Designing a minibinder against a Shewanella type III secretion protein

The target is a type III secretion protein from Shewanella, or possibly one domain of it: MMASSLVTSDIEMLKRLLVIRQVKQDKLRRQLAQCRQVSKQQVHKSLQMQAERHELVVKLEQQVLPLQALSPGELVQFKLMLAKGYQQERALAEGLVTLKHEADELALTMETLIKDIQQLSKDQEKLKAVFDE

The starting binder has 72 residues: SDEERAAIRAKYEAEKKAAREEFHAELSKKYPPDKPGAKEAFRQADELFDVQYGLRPDLGLRRLDEAERRRR

Folding the sequences together gives this model.
């Protein structure tokens, strides 16, 4: 009699609660999808930067020194070219560290979203089971 | 570890020494001791080599440092 004593207003309130929880779950799923897209972009950018850095390192380590005397002006320009190359390598190395840090933070955010979505799914199934009885 | 860093540093210093000797050998073919301009050519070569290797990264040590930084 208790289960069969539910009035129409009680049933409508429970159905409204199901809708509200579904909307929240859908919002979290959209947020997770956005995070996954950003994560893919970060992976792609990291691979590009790693390749660029590798090519630059190979070029710098293969740099041939002149086998002849240079003018004072030529000597200064050659030294500046060397310094610029190694400065560029350092900038790429530091950028990769920053990108890794950002990726780790995003991974933690995605883990939280996954756990929250899983908990909402469990809560929703319990509520739906009440209607089946 | 300290042993890993010492081994990487020793390898880098050996490669640096070998590269310097190889460059001097090539320069000696072009500038025998009696040739005019030989002293200036070797002086500039040593200067440029010191600049290049003072700026050149030790990639092994940098890779180890980067891996340790990631764990923090």
């Amino acid at each position: 009699m208790m289960a069969s004593s539910l009035v129409t207003s009680d049933i409508e309130m429970l159905k409204r609660l199901l809708v509200i929880r579904q909307v929240k779950q859908d919002k979290l799923r959209r947020q997770l999808a956005q995070c996954r897209q950003v994560s893919k972009q970060q992976v792609h950018k990291s691979l590009q930067m790693q390749a660029e850095r590798h090519e630059l390192v190979v070029k710098l380590e293969q740099q041939v020194l002149p086998l002849q005397a240079l003018s004072p002006g030529e000597l200064v320009q050659f030294k500046l070219m060397l310094a610029k190359g190694y400065q560029q390598e350092r900038a790429l190395a530091e950028g990769l560290v920053t990108l890794k840090h950002e990726a780790d933070e995003l991974a933690l955010t995605m883990e939280t979203l996954i756990k929250d979505i899983q908990q909402l799914s469990k809560d929703q199934e319990k509520l739906k089971a009440v209607f089946d009885e | 570890s300290d042993e890993e860093r010492a081994a990487i540093r020793a390898k880098y210093e050996a490669e640096k020494k070998a590269a310097r000797e190889e460059f001097h050998a090539e320069l000696s073919k072009k500038y025998p001791p009696d040739k005019p301009g030989a002293k200036e050519a070797f002086r500039q070569a040593d200067e440029l080599f010191d600049v290049q290797y003072g700026l050149r990264p030790d990639l092994g040590l940098r890779r180890l440092d980067e891996a340790e930084r990631r764990r923090r």

The site spans a target loop, L65 to L70, and the neighbouring helices. Both binder helices meet the loop, and the second also lies against target L75, F78, L82, A83, Y86 and V57. Around this largely hydrophobic surface, target R53, E61, K79 and E89 form salt bridges with the binder.

All structures and binding outcomes here are computed predictions, not measurements. Each variant carries one or more replacements in the binder and is compared with the baseline, the best design so far.

1. Q: Do E to S at position 26, K to R at 30, E to I at 47 and L to Y at 48 together hurt or help binding? A: They are predicted to hurt, and the baseline stays. Binder E26 grazes target L67, binder K30 rests on it, binder E47 pairs with target K79, and binder L48 nestles among target L65, P66, L75, F78 and K79. The variant cannot be placed reliably. Tyrosine may crowd that pocket and isoleucine cannot form the salt bridge, but their effects are not separated.

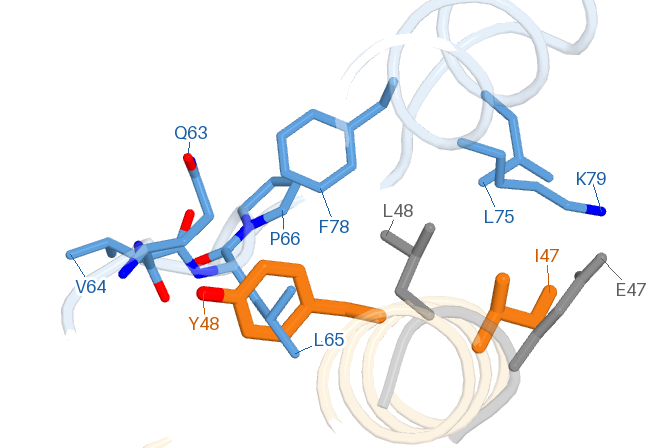
L to Y at position 48 and E to I at 47 are overlaid on the baseline pose near target L65, F78 and K79, with old side chains gray, new ones orange and target residues blue. Dashes in these pictures mark polar contacts in a single prediction; the text follows the consensus of the predictions, so the two can differ.

2. Q: Following L to A at position 59, how does the binder compare with the baseline? A: It is predicted to bind worse and is set aside. Binder L59, in the second helix, leans on target V57. With alanine, no dependable binding arrangement emerges, which suggests that this baseline needs the larger hydrophobic side chain.

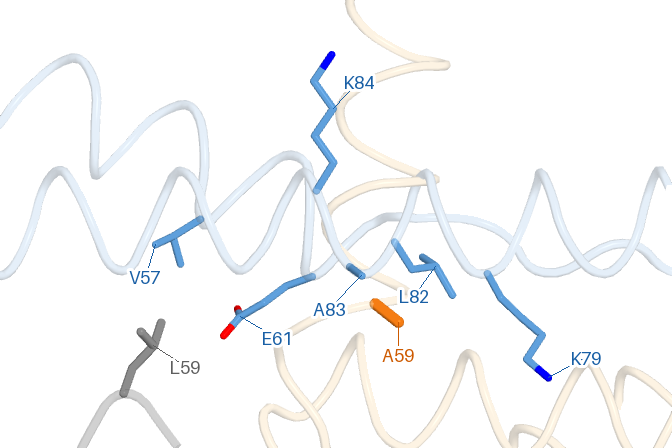
L to A at position 59 is overlaid on the baseline pose, with target V57, E61 and L82.

3. Q: Do K to R at position 30, Y to K at 31, L to M at 55 and R to I at 69 leave the target bound more firmly? A: No, less firmly in the prediction, so none is kept. Binder K30 and Y31 lie against target L67 and Q68, binder L55 covers target L82, A83 and Y86, and binder R69 just reaches target V97. The variant's placement is uncertain, and no single replacement can be blamed.

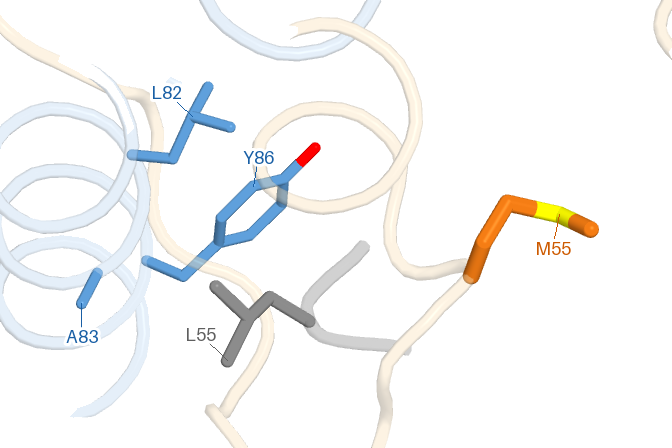
L to M at position 55 is overlaid on the baseline pose beside target L82, A83 and Y86.

4. Q: Is the variant with E to A at position 47 worth pursuing for binding? A: No, it is expected to bind worse. Alanine removes the second helix's salt bridge to target K79, and the complex can no longer be modelled with confidence. That charge pair probably helps hold the helix in place.

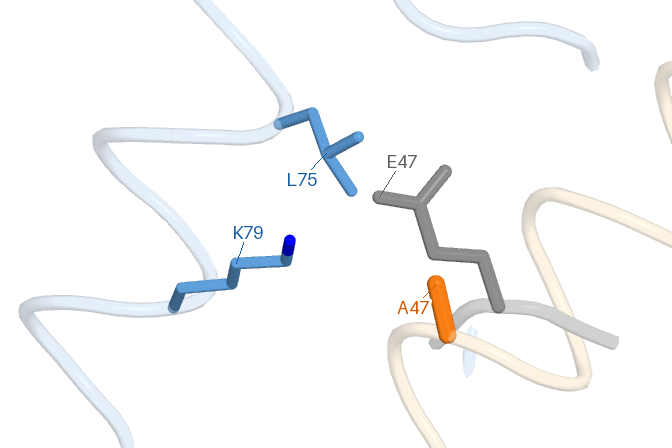
E to A at position 47 is shown with target L75 and K79.

5. Q: Does Q to M at position 44 hurt or help binding? A: It hurts predicted binding and is dropped. Binder Q44, in the second helix, touches target A69 and L70 and hydrogen-bonds to the latter's backbone. Methionine lacks the amide for that bond, a plausible reason why the variant finds no clear seat on the target.

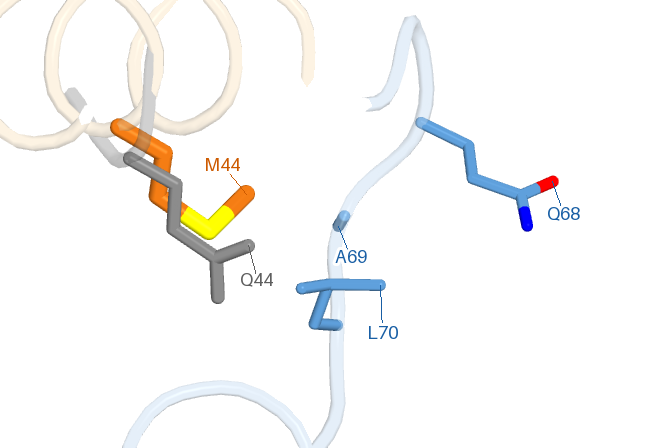
Q to M at position 44 is overlaid on the baseline pose near target Q68, A69 and L70.

6. Q: Following F to L at position 49, how does the binder compare with the baseline? A: It is predicted to bind better and becomes the baseline. Binder F49, in the second helix, presses against target L65, whereas leucine only brushes it. A smaller hydrophobic residue may fit more comfortably beside the loop, though the contacts alone do not explain the gain.

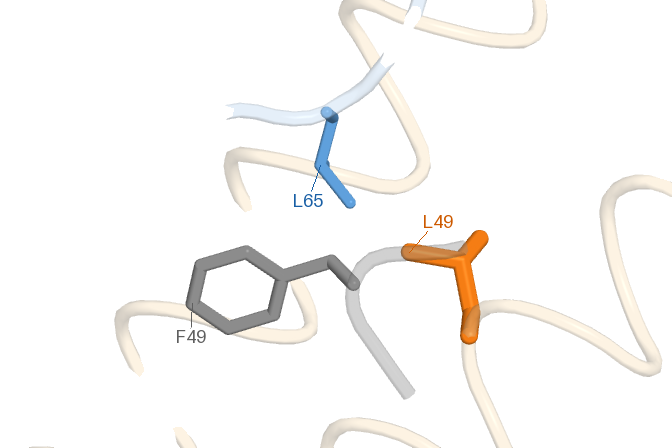
F to L at position 49 is shown beside target L65.

7. Q: Does A to R at position 18 leave the target bound more firmly? A: Yes, more firmly as modelled, and it is carried forward. Neither residue at this first-helix position keeps contact with the target, so the effect is presumably indirect. Elsewhere, binder K30 gains a hydrogen bond to the backbone of target L67, binder R62 settles against target E89, and binder D58 loses a salt bridge with target R90.

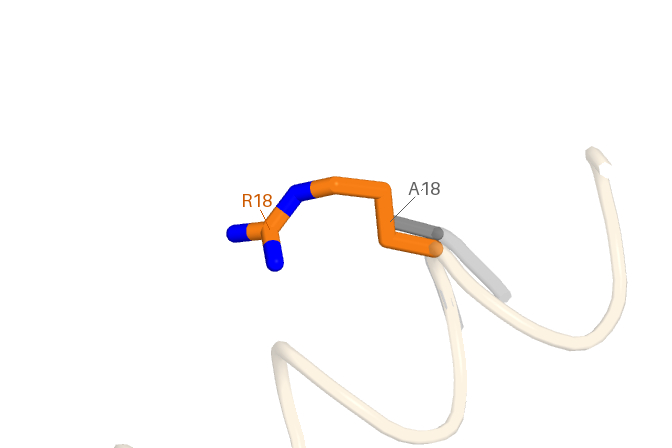
A to R at position 18 is shown with the old binder laid onto the new pose and no target residue close enough to draw.

8. Q: Is the variant with E to F at position 66 worth pursuing for binding? A: No, its predicted binding is far worse. Binder E66, late in the second helix, forms a salt bridge with target R53, while phenylalanine lies against target L96 instead. Binder R63 gains contact with target V57, and binder R62 loses its packing against target E89. On this baseline, the new hydrophobic contact apparently cannot repay the lost charge pair.

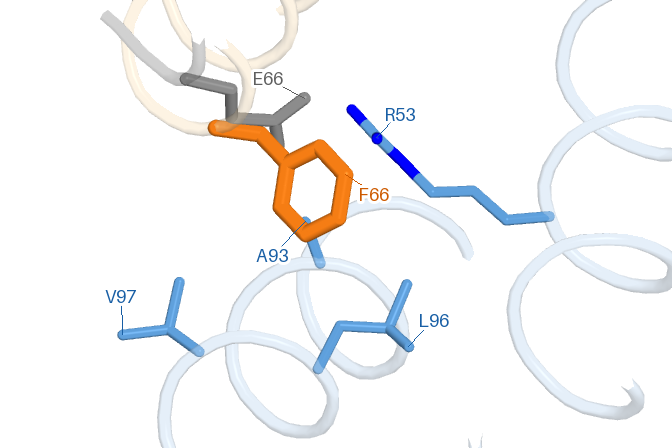
E to F at position 66 is shown with target R53, A93, L96 and V97.

9. Q: Do Q to N at position 44 and R to K at 63 hurt or help binding? A: They are predicted to help, and both join the baseline. Binder N44 keeps the backbone hydrogen bond to target L70 and the contact with target L75, giving up packing against target A69 and L70. Binder R63 only skims target V57, whereas lysine forms a salt bridge with target E61. Binder V51 also gains contact with target L82, while binder R62 loses packing against target E89. Either replacement could supply the benefit.

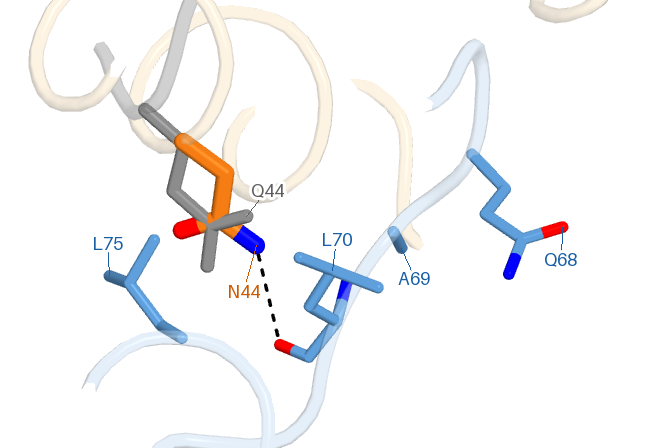
Q to N at position 44 is shown with target Q68, A69, L70 and L75.

10. Q: Following L to A at position 59, how does the binder compare with the current baseline? A: It is computed to bind far worse, so leucine stays. Binder L59 now sits among target V57, Y86 and E89, while alanine scarcely reaches target R53 and E89. The salt bridge from binder K63 to target E61 also disappears. Shrinking this side chain alone probably leaves a gap.

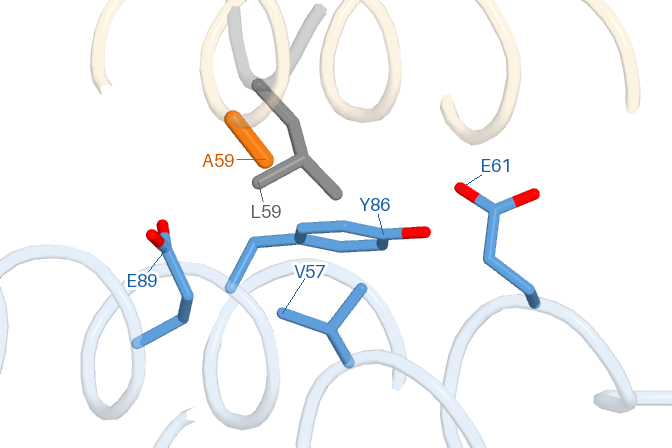
L to A at position 59 is shown with target V57, E61, Y86 and E89.

11. Q: Do N to R at position 44, R to W at 56, K to R at 63 and A to E at 67 leave the target bound more firmly? A: No, far less firmly by prediction, and the baseline stands. Binder R56 hydrogen-bonds to target Y86 and to the backbone of target L60 and E61, a network tryptophan is unlikely to reproduce. The bonds from binder N44 to target L70 and binder K63 to target E61 are also at risk, while binder A67 has no lasting contact. Without a trustworthy structure for the variant, the cause remains open.

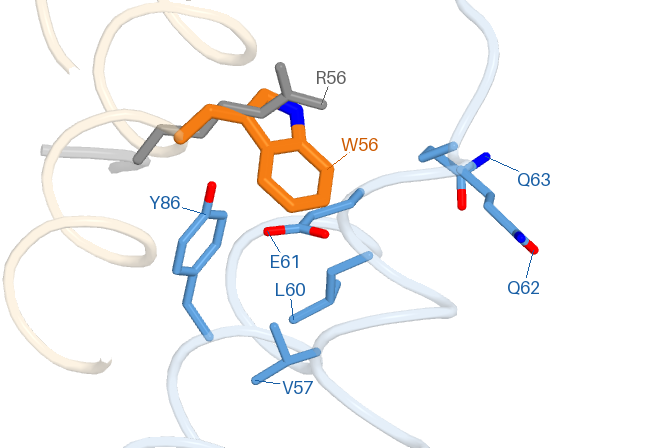
R to W at position 56 is shown with target L60, E61 and Y86.

12. Q: Is the variant with E to W at position 40, L to M at 55, K to Y at 63 and E to I at 66 worth pursuing for binding? A: No, it is expected to bind far worse. Binder E40 lightly touches the target loop, binder L55 rests on target L82 and Y86, and binder K63 and E66 pair with target E61 and R53, respectively. The variant has no reliable placement, perhaps because it loses those charges. Methionine at 55 again accompanies a loss, but is not tested alone.

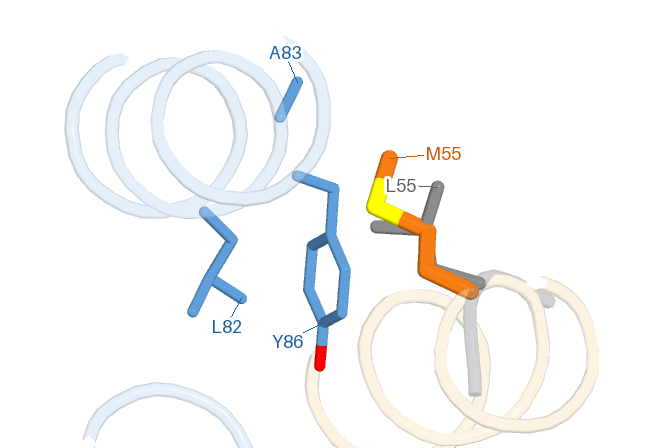
L to M at position 55 is shown with target L82, A83 and Y86.

13. Q: Do Q to S at position 52, P to L at 57, L to A at 59 and E to F at 66 hurt or help binding? A: They help predicted binding, and all four enter the baseline. Binder A59 gives up target V57 but fits against target Y86 and E89, and its backbone hydrogen-bonds to target R53. At binder position 66, the salt bridge to target R53 gives way to a ring lying across target Q50, L96 and V97. Binder position 52 trades faint contacts with target Q63, L65 and Y86 for one with L82, and binder position 57 has no steady contact either way. Binder Y12, R62 and K63 gain contacts with target E61, A93 and R53, respectively. Binder R62 also escapes the like charge of target R53, while binder R56 loses its hold on target Y86. Alanine at 59 and phenylalanine at 66 each hurt alone, so context matters. Removing proline, which distorts helices, may let the second helix settle differently, but no variant isolates this.

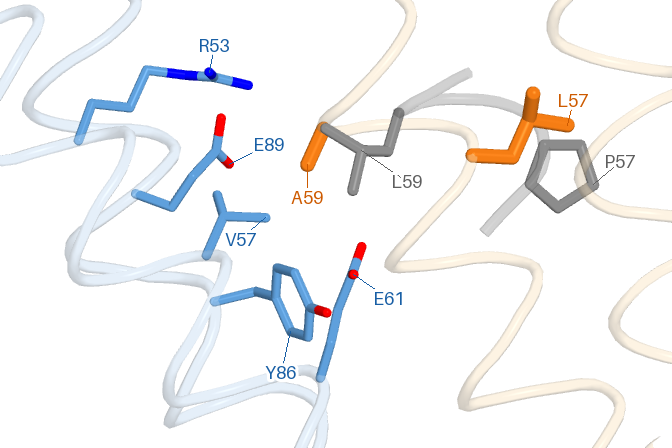
L to A at position 59 and P to L at 57 are shown with target R53, V57, Y86 and E89.

14. Q: Following E to L at position 15, how does the binder compare with the baseline? A: It is predicted to bind comparably, and the baseline stays. Neither side chain at this first-helix position engages the target steadily. The hydrogen bond from binder Y12 to target E61 disappears, suggesting that it contributes little.

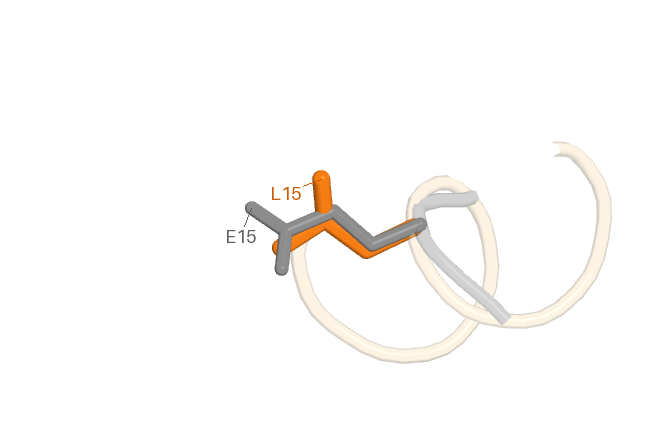
E to L at position 15 is shown with no target residue close enough to draw.

15. Q: Does R to A at position 70 leave the target bound more firmly? A: No, about as firmly in the prediction, so arginine remains. Binder R70, near the end of the second helix, hydrogen-bonds to target Q50, while alanine merely grazes target K100. Water may readily stand in for such a peripheral bond.

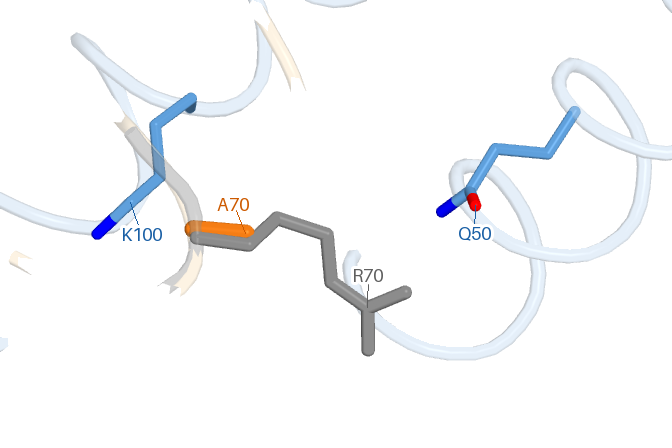
R to A at position 70 is shown with target Q50 and K100.

16. Q: Is the variant with D to E at position 58 worth pursuing? A: Not for binding, which is predicted to be about the same. The replacement lengthens a second-helix side chain and keeps its negative charge, and neither version makes a persistent target contact.

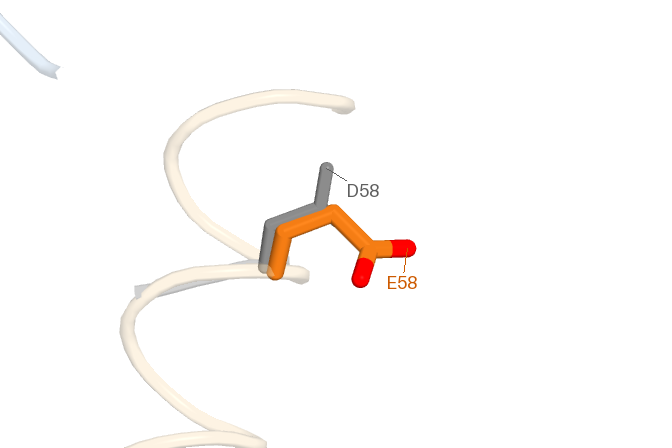
D to E at position 58 is shown with no target residue near enough to draw.

17. Q: Do E to N at position 47 and R to S at 62 hurt or help binding? A: They hurt predicted binding greatly and are discarded. Binder E47 pairs with target K79, while binder R62 pairs with target E89 and lies against target R90 and A93. The neutral replacements cannot form salt bridges, and no convincing complex emerges. This agrees with the loss from alanine at 47, though the share due to position 62 is unknown.

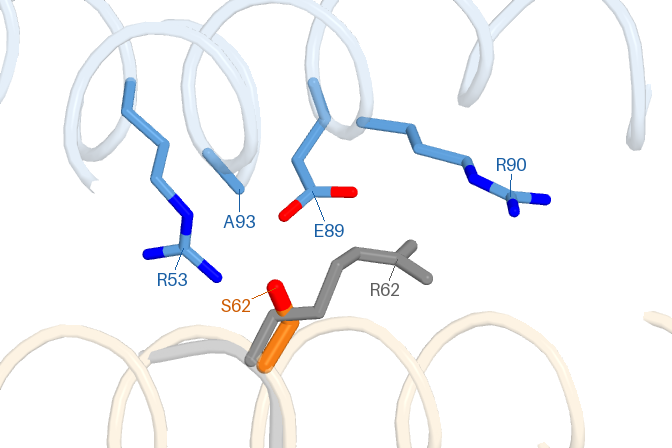
R to S at position 62 is overlaid on the baseline pose with target R53, E89, R90 and A93.

18. Q: Following F to A at position 23, how does the binder compare with the baseline? A: Its modelled binding is comparable, and phenylalanine stays. Binder F23, in the first helix, covers target L65, P66 and L67. Alanine retains only the last of these, while binder A41 gains contact with target Q68. The ring seems dispensable, perhaps because other binder residues also hold the loop.

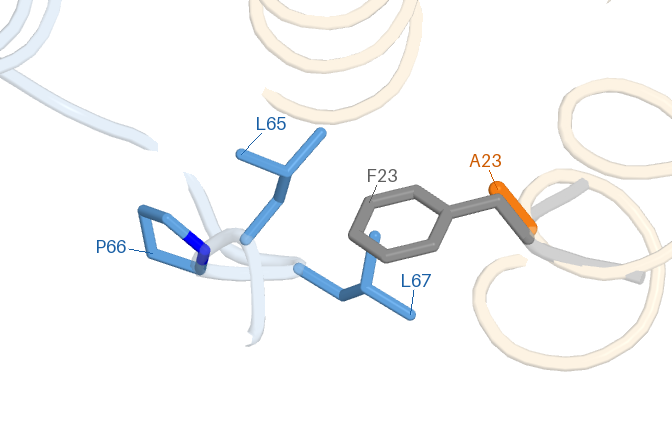
F to A at position 23 is shown with target L65, P66 and L67.

19. Q: Do A to V at position 45 and E to L at 68 leave the target bound more firmly? A: No, about as firmly by computation, so neither is kept. Both second-helix positions start without steady target contacts, and only binder V45 gains any, brushing target P66 and L67. Binder A41 picks up target Q68 as binder F23 loses target P66, small shifts that may cancel.

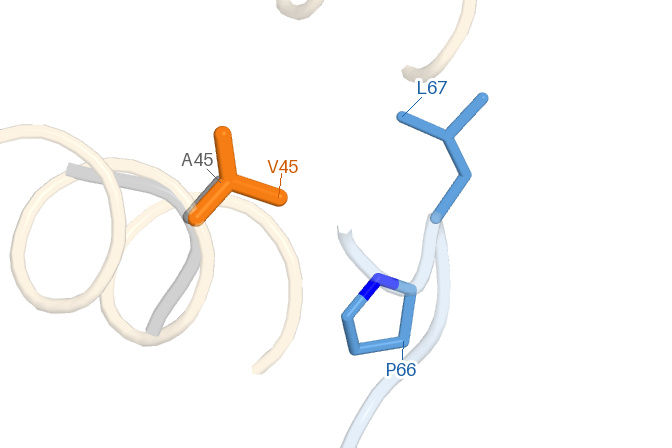
A to V at position 45 is shown with target P66 and L67.

The best design overall is variant 13, predicted to bind far better than the start. It carries A to R at position 18, Q to N at 44, F to L at 49, Q to S at 52, P to L at 57, L to A at 59, R to K at 63 and E to F at 66.

Its sequence is: SDEERAAIRAKYEAEKKRAREEFHAELSKKYPPDKPGAKEAFRNADELLDVSYGLRLDAGLRKLDFAERRRR

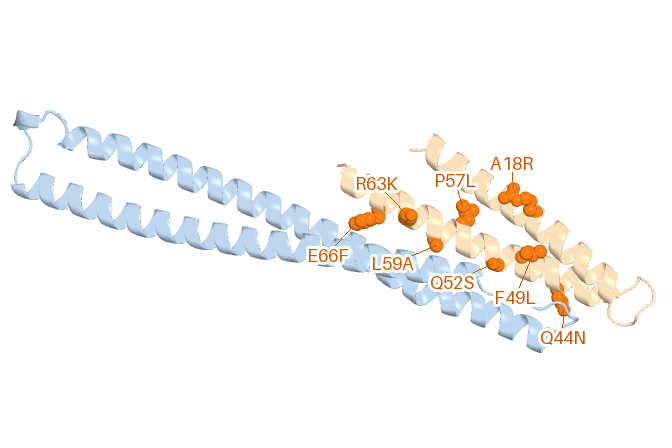
The whole final complex shows the target in pale blue and the binder in pale orange, with side chains that differ from the start as orange spheres.

Against this target, the predictions favor a hydrophobic helix face flanked by polar anchors. At the target loop, they favor an amide at binder position 44 to bond with the backbone of target L70, and leucine over phenylalanine at binder position 49. Binder L48 fills the patch around target L65, L75 and F78, and binder L55 covers target L82, A83 and Y86, although both are replaced only alongside other changes. Charge pairing favors an acid at binder position 47 for target K79 and, less certainly, arginine at binder positions 56 and 62 for target E61 and E89.

Farther along, the predictions favor a small binder A59 against target Y86 and E89 and an aromatic binder F66 against target L96 and V97, as a set with binder S52 and L57. Binder R18 appears to help indirectly, while the replacements tried at binder positions 15, 23, 45, 58, 68 and 70 make little difference. The predictions argue against removing the binder's amide at 44 or its charge at 47, and against introducing alanine at 59 or phenylalanine at 66 alone.